Side-chain swaps in a minibinder against a polyketide cyclase

The target was a polyketide cyclase from Actinomycetes.

Target sequence: MTANGREPMATVAGHLTAPPDAVAGLVLKVFAGPAEGDNLVLFQDLAGGGPLSGGPGRFVLTYPGGRLTVEVDLERRTVAAQGGWWYRGEYTVSPAEDDGTILTLRVYNVAGPGSRWAVPLANRFFRGFDDRTRAGFGAMLSELGGRLGCETRLL

Starting binder sequence: MKTLHERLRELFAQVESEGDPEEVLRNKAEQFIDDSEEMQEVLEIFIDAGADPDEAADLFMDWYLGEKIFPGPAARELLKFMAEEILKRRRRQ

All structures and binding effects described here were predicted by computation, not measured.

Round 1 made the swaps E38Q/R76L in the starting binder, and they greatly weakened the predicted interaction. The binder's Glu38 had rested against target Phe125, while its Arg76 hydrogen-bonded to the backbone of target Gly65. Leucine's side chain cannot make that bond, a possible cost, but the variant could not be placed reliably on the target. The starting design remained the parent, the best design so far and the base for the next round.

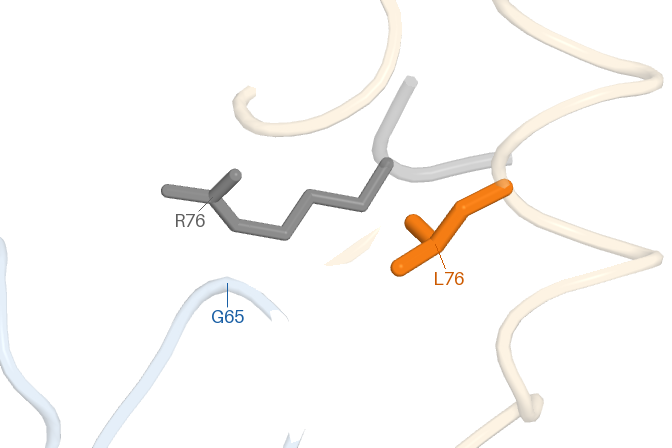
R76L near target Gly65, with the old side chain in gray, the new one in orange and the target in blue. The close-ups each come from a single predicted structure, whose polar contacts are dashed; only those that persist from model to model count as bonds in the text.

Round 2 tried A51I/F60Y/P73I, and the computed verdict was strongly destabilizing for binding. In the parent, Ala51 had no lasting target contact, Phe60 met target Phe126, and Pro73 met target Pro64. No dependable complex emerged to show what changed. Adding a hydroxyl at a nonpolar contact, or removing a rigid proline from helix 5, may have contributed.

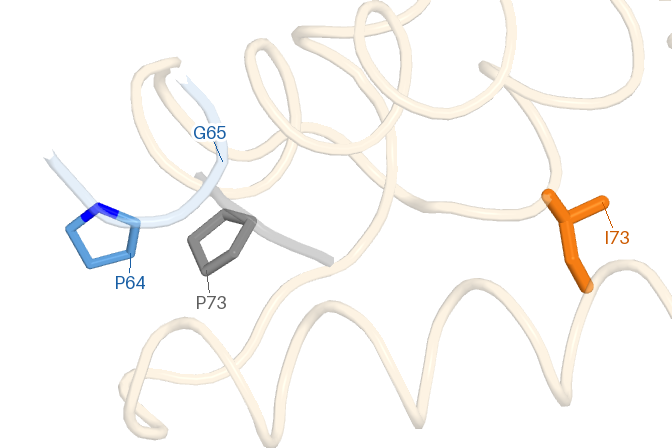
P73I beside target Pro64 and Gly65, with the variant overlaid on the parent's pose.

For round 3, the note on A49P/R76E was a steep fall in predicted affinity. The binder's Ala49, in helix 3, had touched target Ser115, and proline tends to disrupt helices. Glutamate at binder position 76 could not donate arginine's hydrogen bond to target Gly65. Both explanations are inferences, since the variant's placement was uncertain.

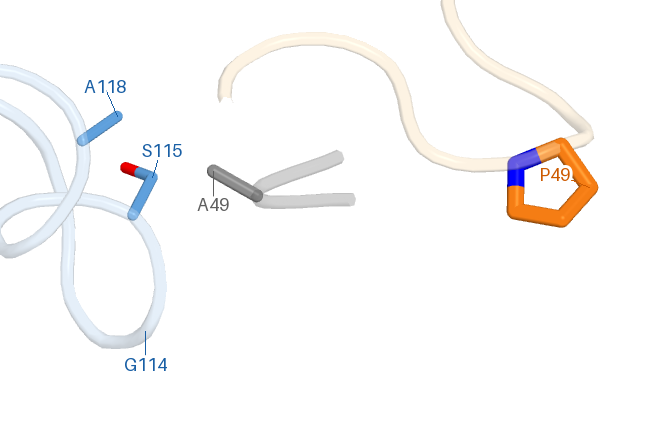
A49P near target Gly114, Ser115 and Ala118, with the variant overlaid on the parent's pose.

The thing to know about round 4, D62T/Y64W, was that it sharply weakened the modelled interaction. The binder's Asp62 had hydrogen-bonded to the target backbone from Gly84 through Tyr87, whereas its Tyr64 only grazed target Phe126. A carboxylate suits a run of backbone NH groups, and neutral threonine was probably a poor substitute. The bulkier tryptophan could also have mattered, and there was no trustworthy pose to inspect.

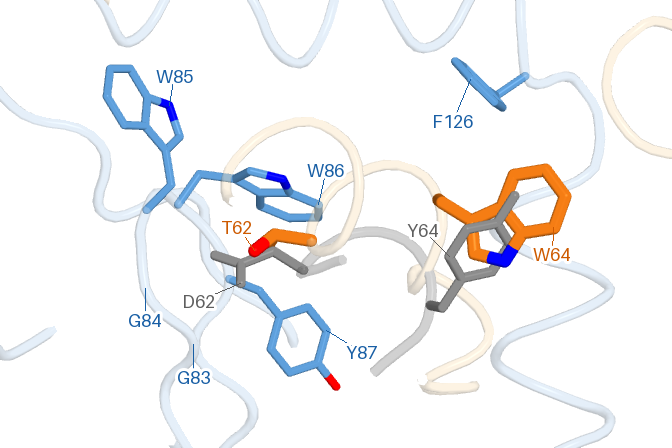
D62T/Y64W overlaid on the parent's pose, with target Gly83 through Tyr87 and Phe126.

In round 5 the change was D62E/E67W, and the prediction was strongly stabilizing for binding. The binder's Glu62 kept aspartate's hydrogen bonds and added a backbone bond to target Trp86. Its Trp67 gave up a salt bridge to target Arg132 but spread across Asn123, Phe126 through Phe129, and Arg132, hydrogen-bonding to Asn123 and Arg132. Binder Ile45 also gained contacts, while a few were lost elsewhere. A broad indole ring plausibly suited this aromatic patch, though neither swap was tested alone. This variant became the parent.

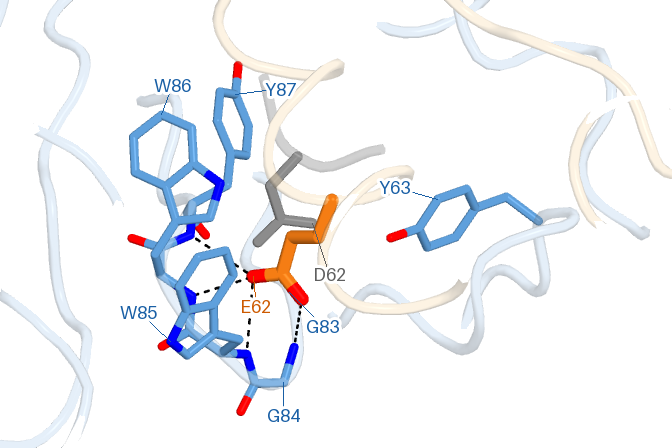
D62E with target Tyr63 and Gly83 through Tyr87.

Round 6, H5N/R9L/W67E, lowered predicted affinity a great deal. The binder's Asn5 still touched target Phe126, and Leu9 removed a positive charge from beside target Arg132. Binder Glu67 recovered its salt bridge to that arginine but lost tryptophan's contacts with target Asn123 and Phe126 through Gly128. This suggested that broad packing was worth more here than charge pairing, although the other swaps may have shared the blame.

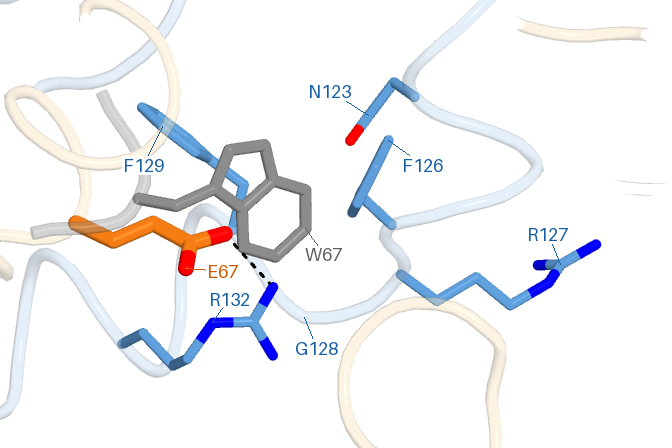
W67E with target Asn123, Phe126 through Phe129, and Arg132.

The main point about round 7, I45L/G72V, was a much weaker predicted interaction. The parent's Ile45 lay against target Trp117, Ala118, Leu121, Ala122 and Phe125, of which leucine reached only Leu121 and Ala122. Binder Val72 lost glycine's faint contact with target Pro64. Isoleucine's branching may have fitted the target helix better, or valine may have strained the binder's loop.

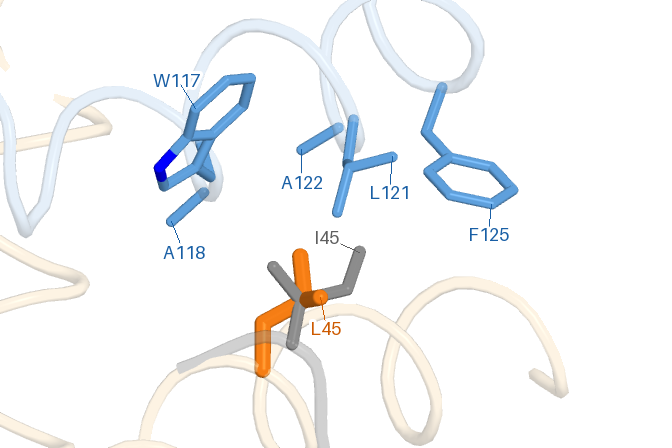
I45L against target Trp117, Ala118, Leu121, Ala122 and Phe125.

Round 8 introduced L4M/L65Q/F70Y, and the modelled verdict was severely destabilizing for binding. The parent's Leu4 touched target Phe126, its Leu65 nestled among target Leu46, Tyr63 and Tyr87, and its Phe70 met target Asp45 and Leu46. Polar glutamine in a greasy site was a reasonable suspect, but no reliable arrangement was found to check this.

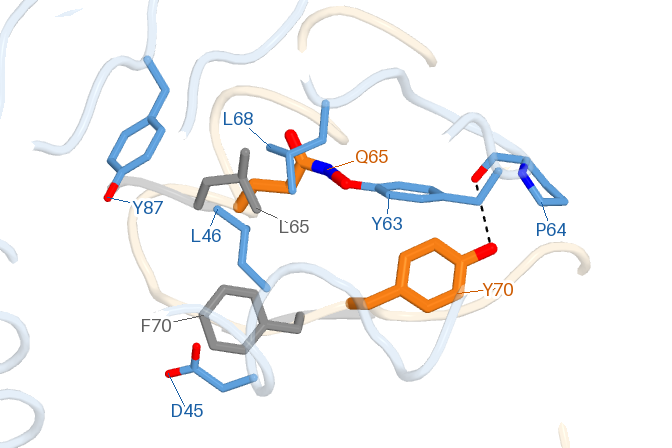
L65Q/F70Y with target Asp45, Leu46, Tyr63, Pro64, Leu68 and Tyr87.

As for round 9, E38G/E62D/F70M cut the expected affinity sharply and left the binding geometry unresolved. Glycine removed a binder side chain that had leaned on target Phe125, and may have loosened helix 3. Aspartate shortened the acid holding the target backbone around Trp85, and methionine replaced the ring beside target Leu46. The starting binder had docked with Asp62, so that reversal alone was not a clear explanation.

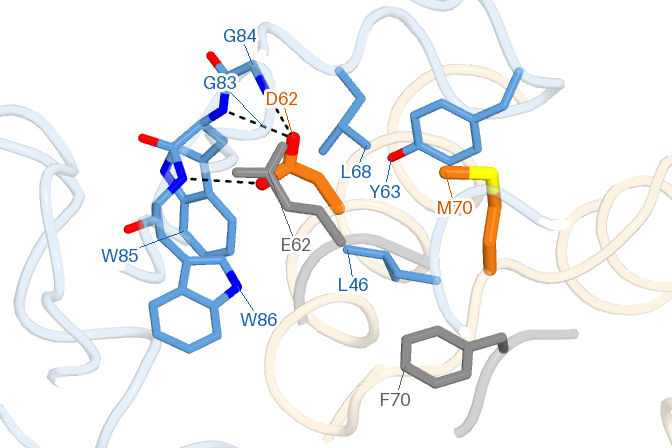
E62D/F70M with target Leu46, Tyr63, Leu68 and Gly83 through Trp86.

The thing to know about round 10, L4E/L59F/K68R, was that it strengthened the predicted interaction. The binder shifted on the target. Where its Leu59 had touched only target Trp85, Phe59 also reached Trp86, Ala118 and Val119. Its Arg68 traded lysine's salt bridge with target Asp45 for hydrogen bonds to target Tyr91 and the Leu42 backbone, plus packing against Gly136 and Met140. Binder Glu4 left target Phe126 and merely brushed Phe125. The larger ring and arginine's extra hydrogen-bond donors probably helped, but the credit belonged to the set. All three swaps passed into the new parent.

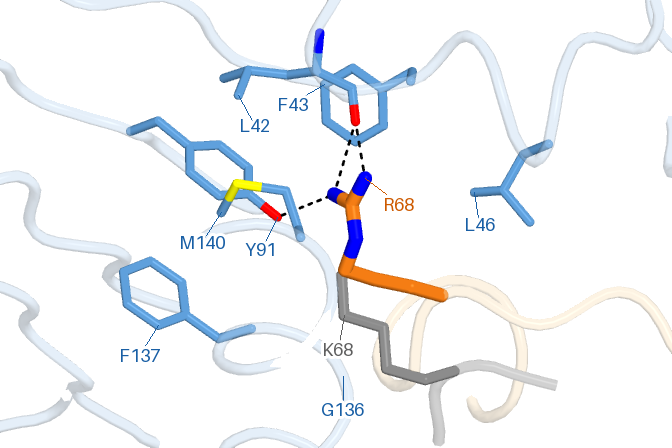
K68R among target Leu42, Phe43, Leu46, Tyr91, Gly136, Phe137 and Met140.

In round 11 the change was I45V/A49L, computed to be destabilizing for binding. The binder moved, and its Val45 met target Phe126 instead of Trp117, Ala118 and Leu121. Its Leu49 kept target Trp117 but exchanged Ser115 for Pro120. New salt bridges to target Arg132 apparently did not repay the lost packing, which included that of binder His5 and Leu8 against target Phe125.

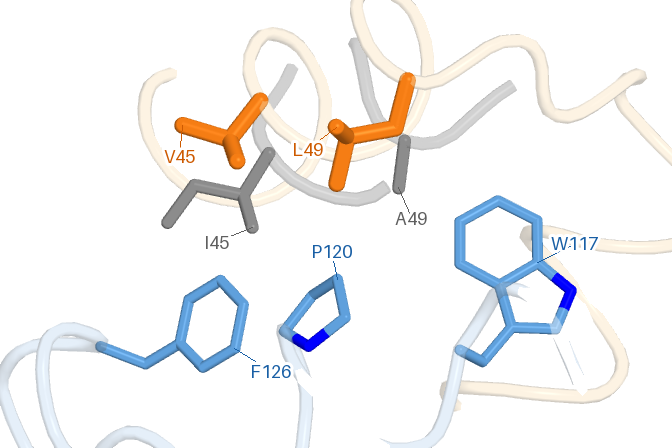
I45V/A49L with target Trp117, Pro120 and Phe126, the parent overlaid on the new pose.

The note on round 12, R9A/D48V/F60M, was a drop in predicted affinity. The binder's Ala9 removed a like charge near target Arg132. However, its Val48 lost aspartate's contact with target Trp117, and its Met60 lost phenylalanine's contacts with target Phe125 and Phe126. Giving up these aromatic partners seemed to outweigh any relief from repulsion.

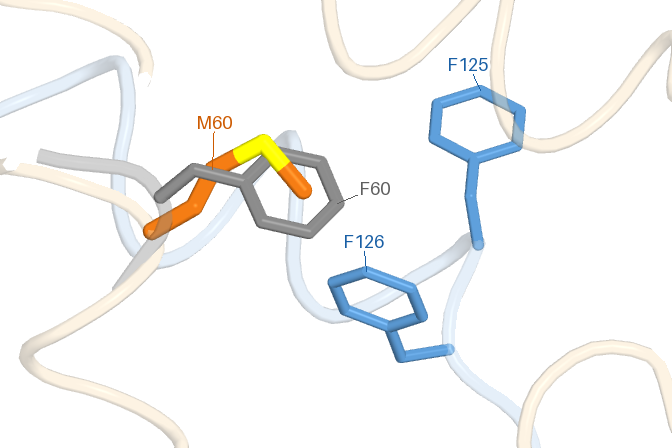
F60M beside target Phe125 and Phe126.

What mattered about round 13, A49F/G66I/R68I, was that it greatly weakened the computed interaction. Isoleucine could not reproduce the hydrogen bonds from binder Arg68 to target Leu42 and Tyr91. The other swaps enlarged small binder residues, Ala49 beside target Ser115 and Trp117, and Gly66 near target Tyr87 and Thr133. Crowding was possible, but no credible pose was available to show it.

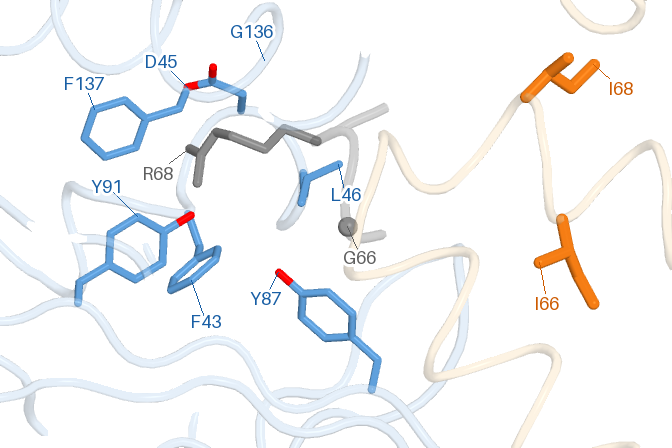
G66I/R68I overlaid on the parent's pose, near target Phe43, Asp45, Leu46, Tyr87, Tyr91, Gly136 and Phe137.

Round 14 tried H5Q/Y64L, and the predicted verdict was strongly destabilizing for binding. The binder's His5 had lain against target Phe125 and Phe126, but in a shifted pose Gln5 hydrogen-bonded to the backbone of target Arg132. Binder Leu64 lost tyrosine's light touch on target Phe126, and binder Leu8 and Met39 came off target Phe125. Leaving this aromatic pair was the likely cost.

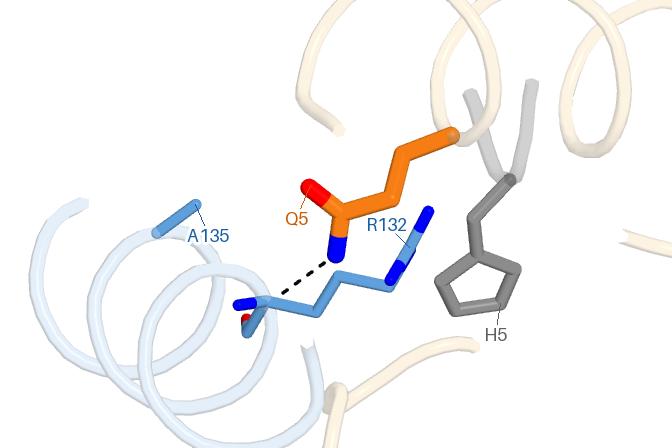
H5Q near target Arg132 and Ala135, the parent overlaid on the new pose.

Round 15, H5Q/V42L, reduced modelled affinity by a wide margin. The pose shifted, and binder Gln5 again went to target Arg132. Binder Leu42 kept valine's contact with target Phe125 but exchanged Ala122 for Arg124. Salt bridges formed to target Arg124 and Arg132, yet apparently could not compensate as binder Leu8 and Glu38 left target Phe125.

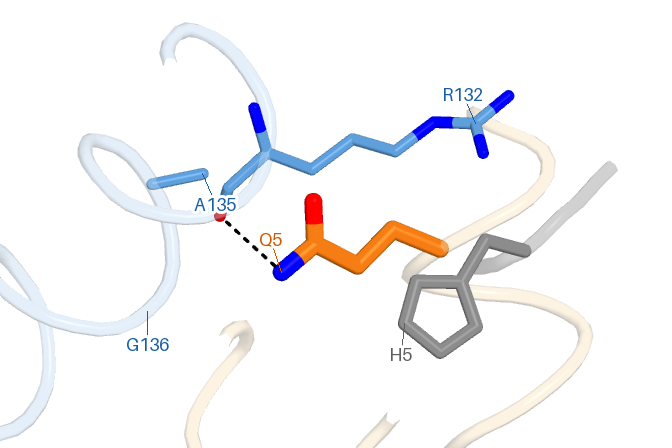
H5Q near target Arg132, Ala135 and Gly136, the parent overlaid on the new pose.

The thing to know about round 16, H5Q/E41R, was that it left the predicted interaction about the same. Here binder Gln5 stayed on target Phe126 while hydrogen-bonding to Arg132 and the Arg127 backbone. Binder Arg41 reached target Phe125, where glutamate had made no stable contact, although binder Leu8, Met39 and Phe60 lost that ring. Gains and losses may have balanced, and H5Q was evidently tolerable in some company. The parent was retained.

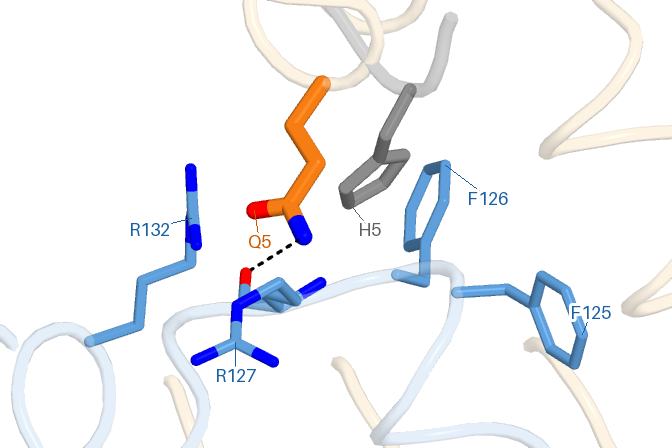
H5Q with target Phe125, Phe126, Arg127 and Arg132.

In round 17 the change was I45L/F46M/E62W, predicted to be severely destabilizing for binding. The binder's Ile45 and Phe46 had lined the target helix between Trp117 and Ala122, and its Glu62 had gripped the target backbone from Gly84 through Tyr87. Replacing that carboxylate with a bulky ring probably broke the grip, but the variant could not be positioned with confidence, and the swaps were not separated.

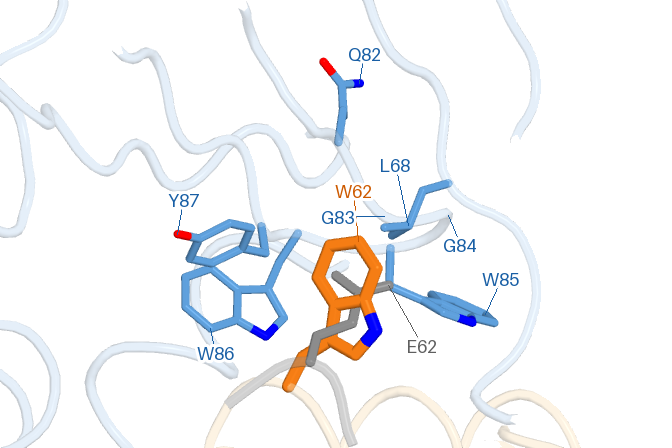
E62W overlaid on the parent's pose, with target Leu68 and Gln82 through Tyr87.

As for round 18, E4L/F70Y lowered the expected affinity. The binder's restored Leu4 only skimmed target Phe125 and Phe126. Its Tyr70 touched target Tyr63 and hydrogen-bonded to the Pro64 backbone, replacing phenylalanine's packing against Pro64 and Gly65. These local changes did not clearly explain the decline, though binder His5, Leu8 and Met39 also lost target Phe125.

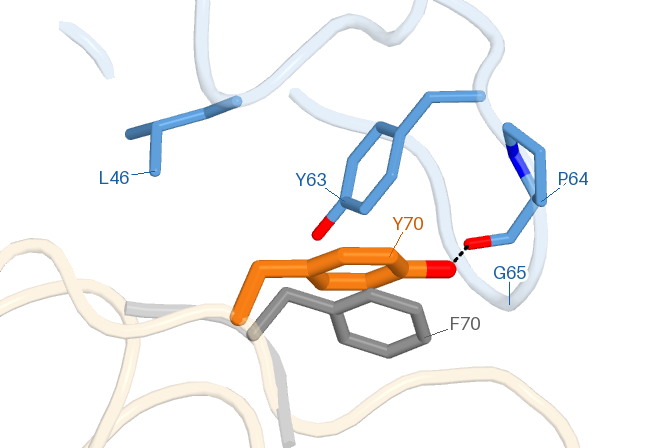
F70Y with target Leu46, Tyr63, Pro64 and Gly65.

The best design overall came from round 10 and carried L4E/L59F/D62E/E67W/K68R. It was predicted to bind far better than the start, with a confidently modelled interface.

Final binder sequence: MKTEHERLRELFAQVESEGDPEEVLRNKAEQFIDDSEEMQEVLEIFIDAGADPDEAADFFMEWYLGWRIFPGPAARELLKFMAEEILKRRRRQ

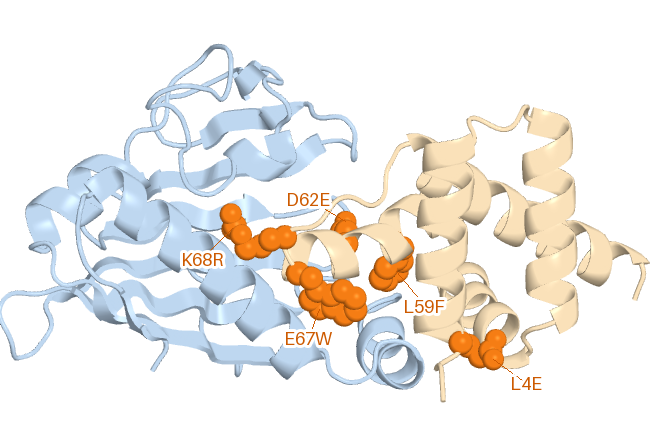
The final complex, with the target in pale blue, the binder in pale orange and the side chains that differ from the start as orange spheres.

For this target, the predictions favored an interface built around the binder's helix 4 and the loop after it. Binder position 62 called for a carboxylate, glutamate in the best design, to hold the target backbone from Gly84 through Tyr87. Large aromatics suited its neighbors: Phe59 against target Trp85, Trp86, Ala118 and Val119, and binder Trp63 and Trp67 against target Phe126 and Phe129. Arginine at binder position 68 supplied hydrogen bonds to target Leu42 and Tyr91.

The predictions also favored close, mostly nonpolar packing around that core. Binder Ile45 fitted target Trp117, Ala118 and Leu121, and binder Leu65 met target Leu68 and Tyr87. Binder His5, Leu8, Met39, Val42 and Phe60 together covered the target's Phe125 and Phe126 pair.

The changes to avoid, by these predictions, were removing the acid at binder position 62, trading aromatic packing for salt bridges, putting proline or glycine into helix 3, and enlarging binder Ala49 or Gly66. Because every round combined swaps, each of these preferences remained an inference about its position.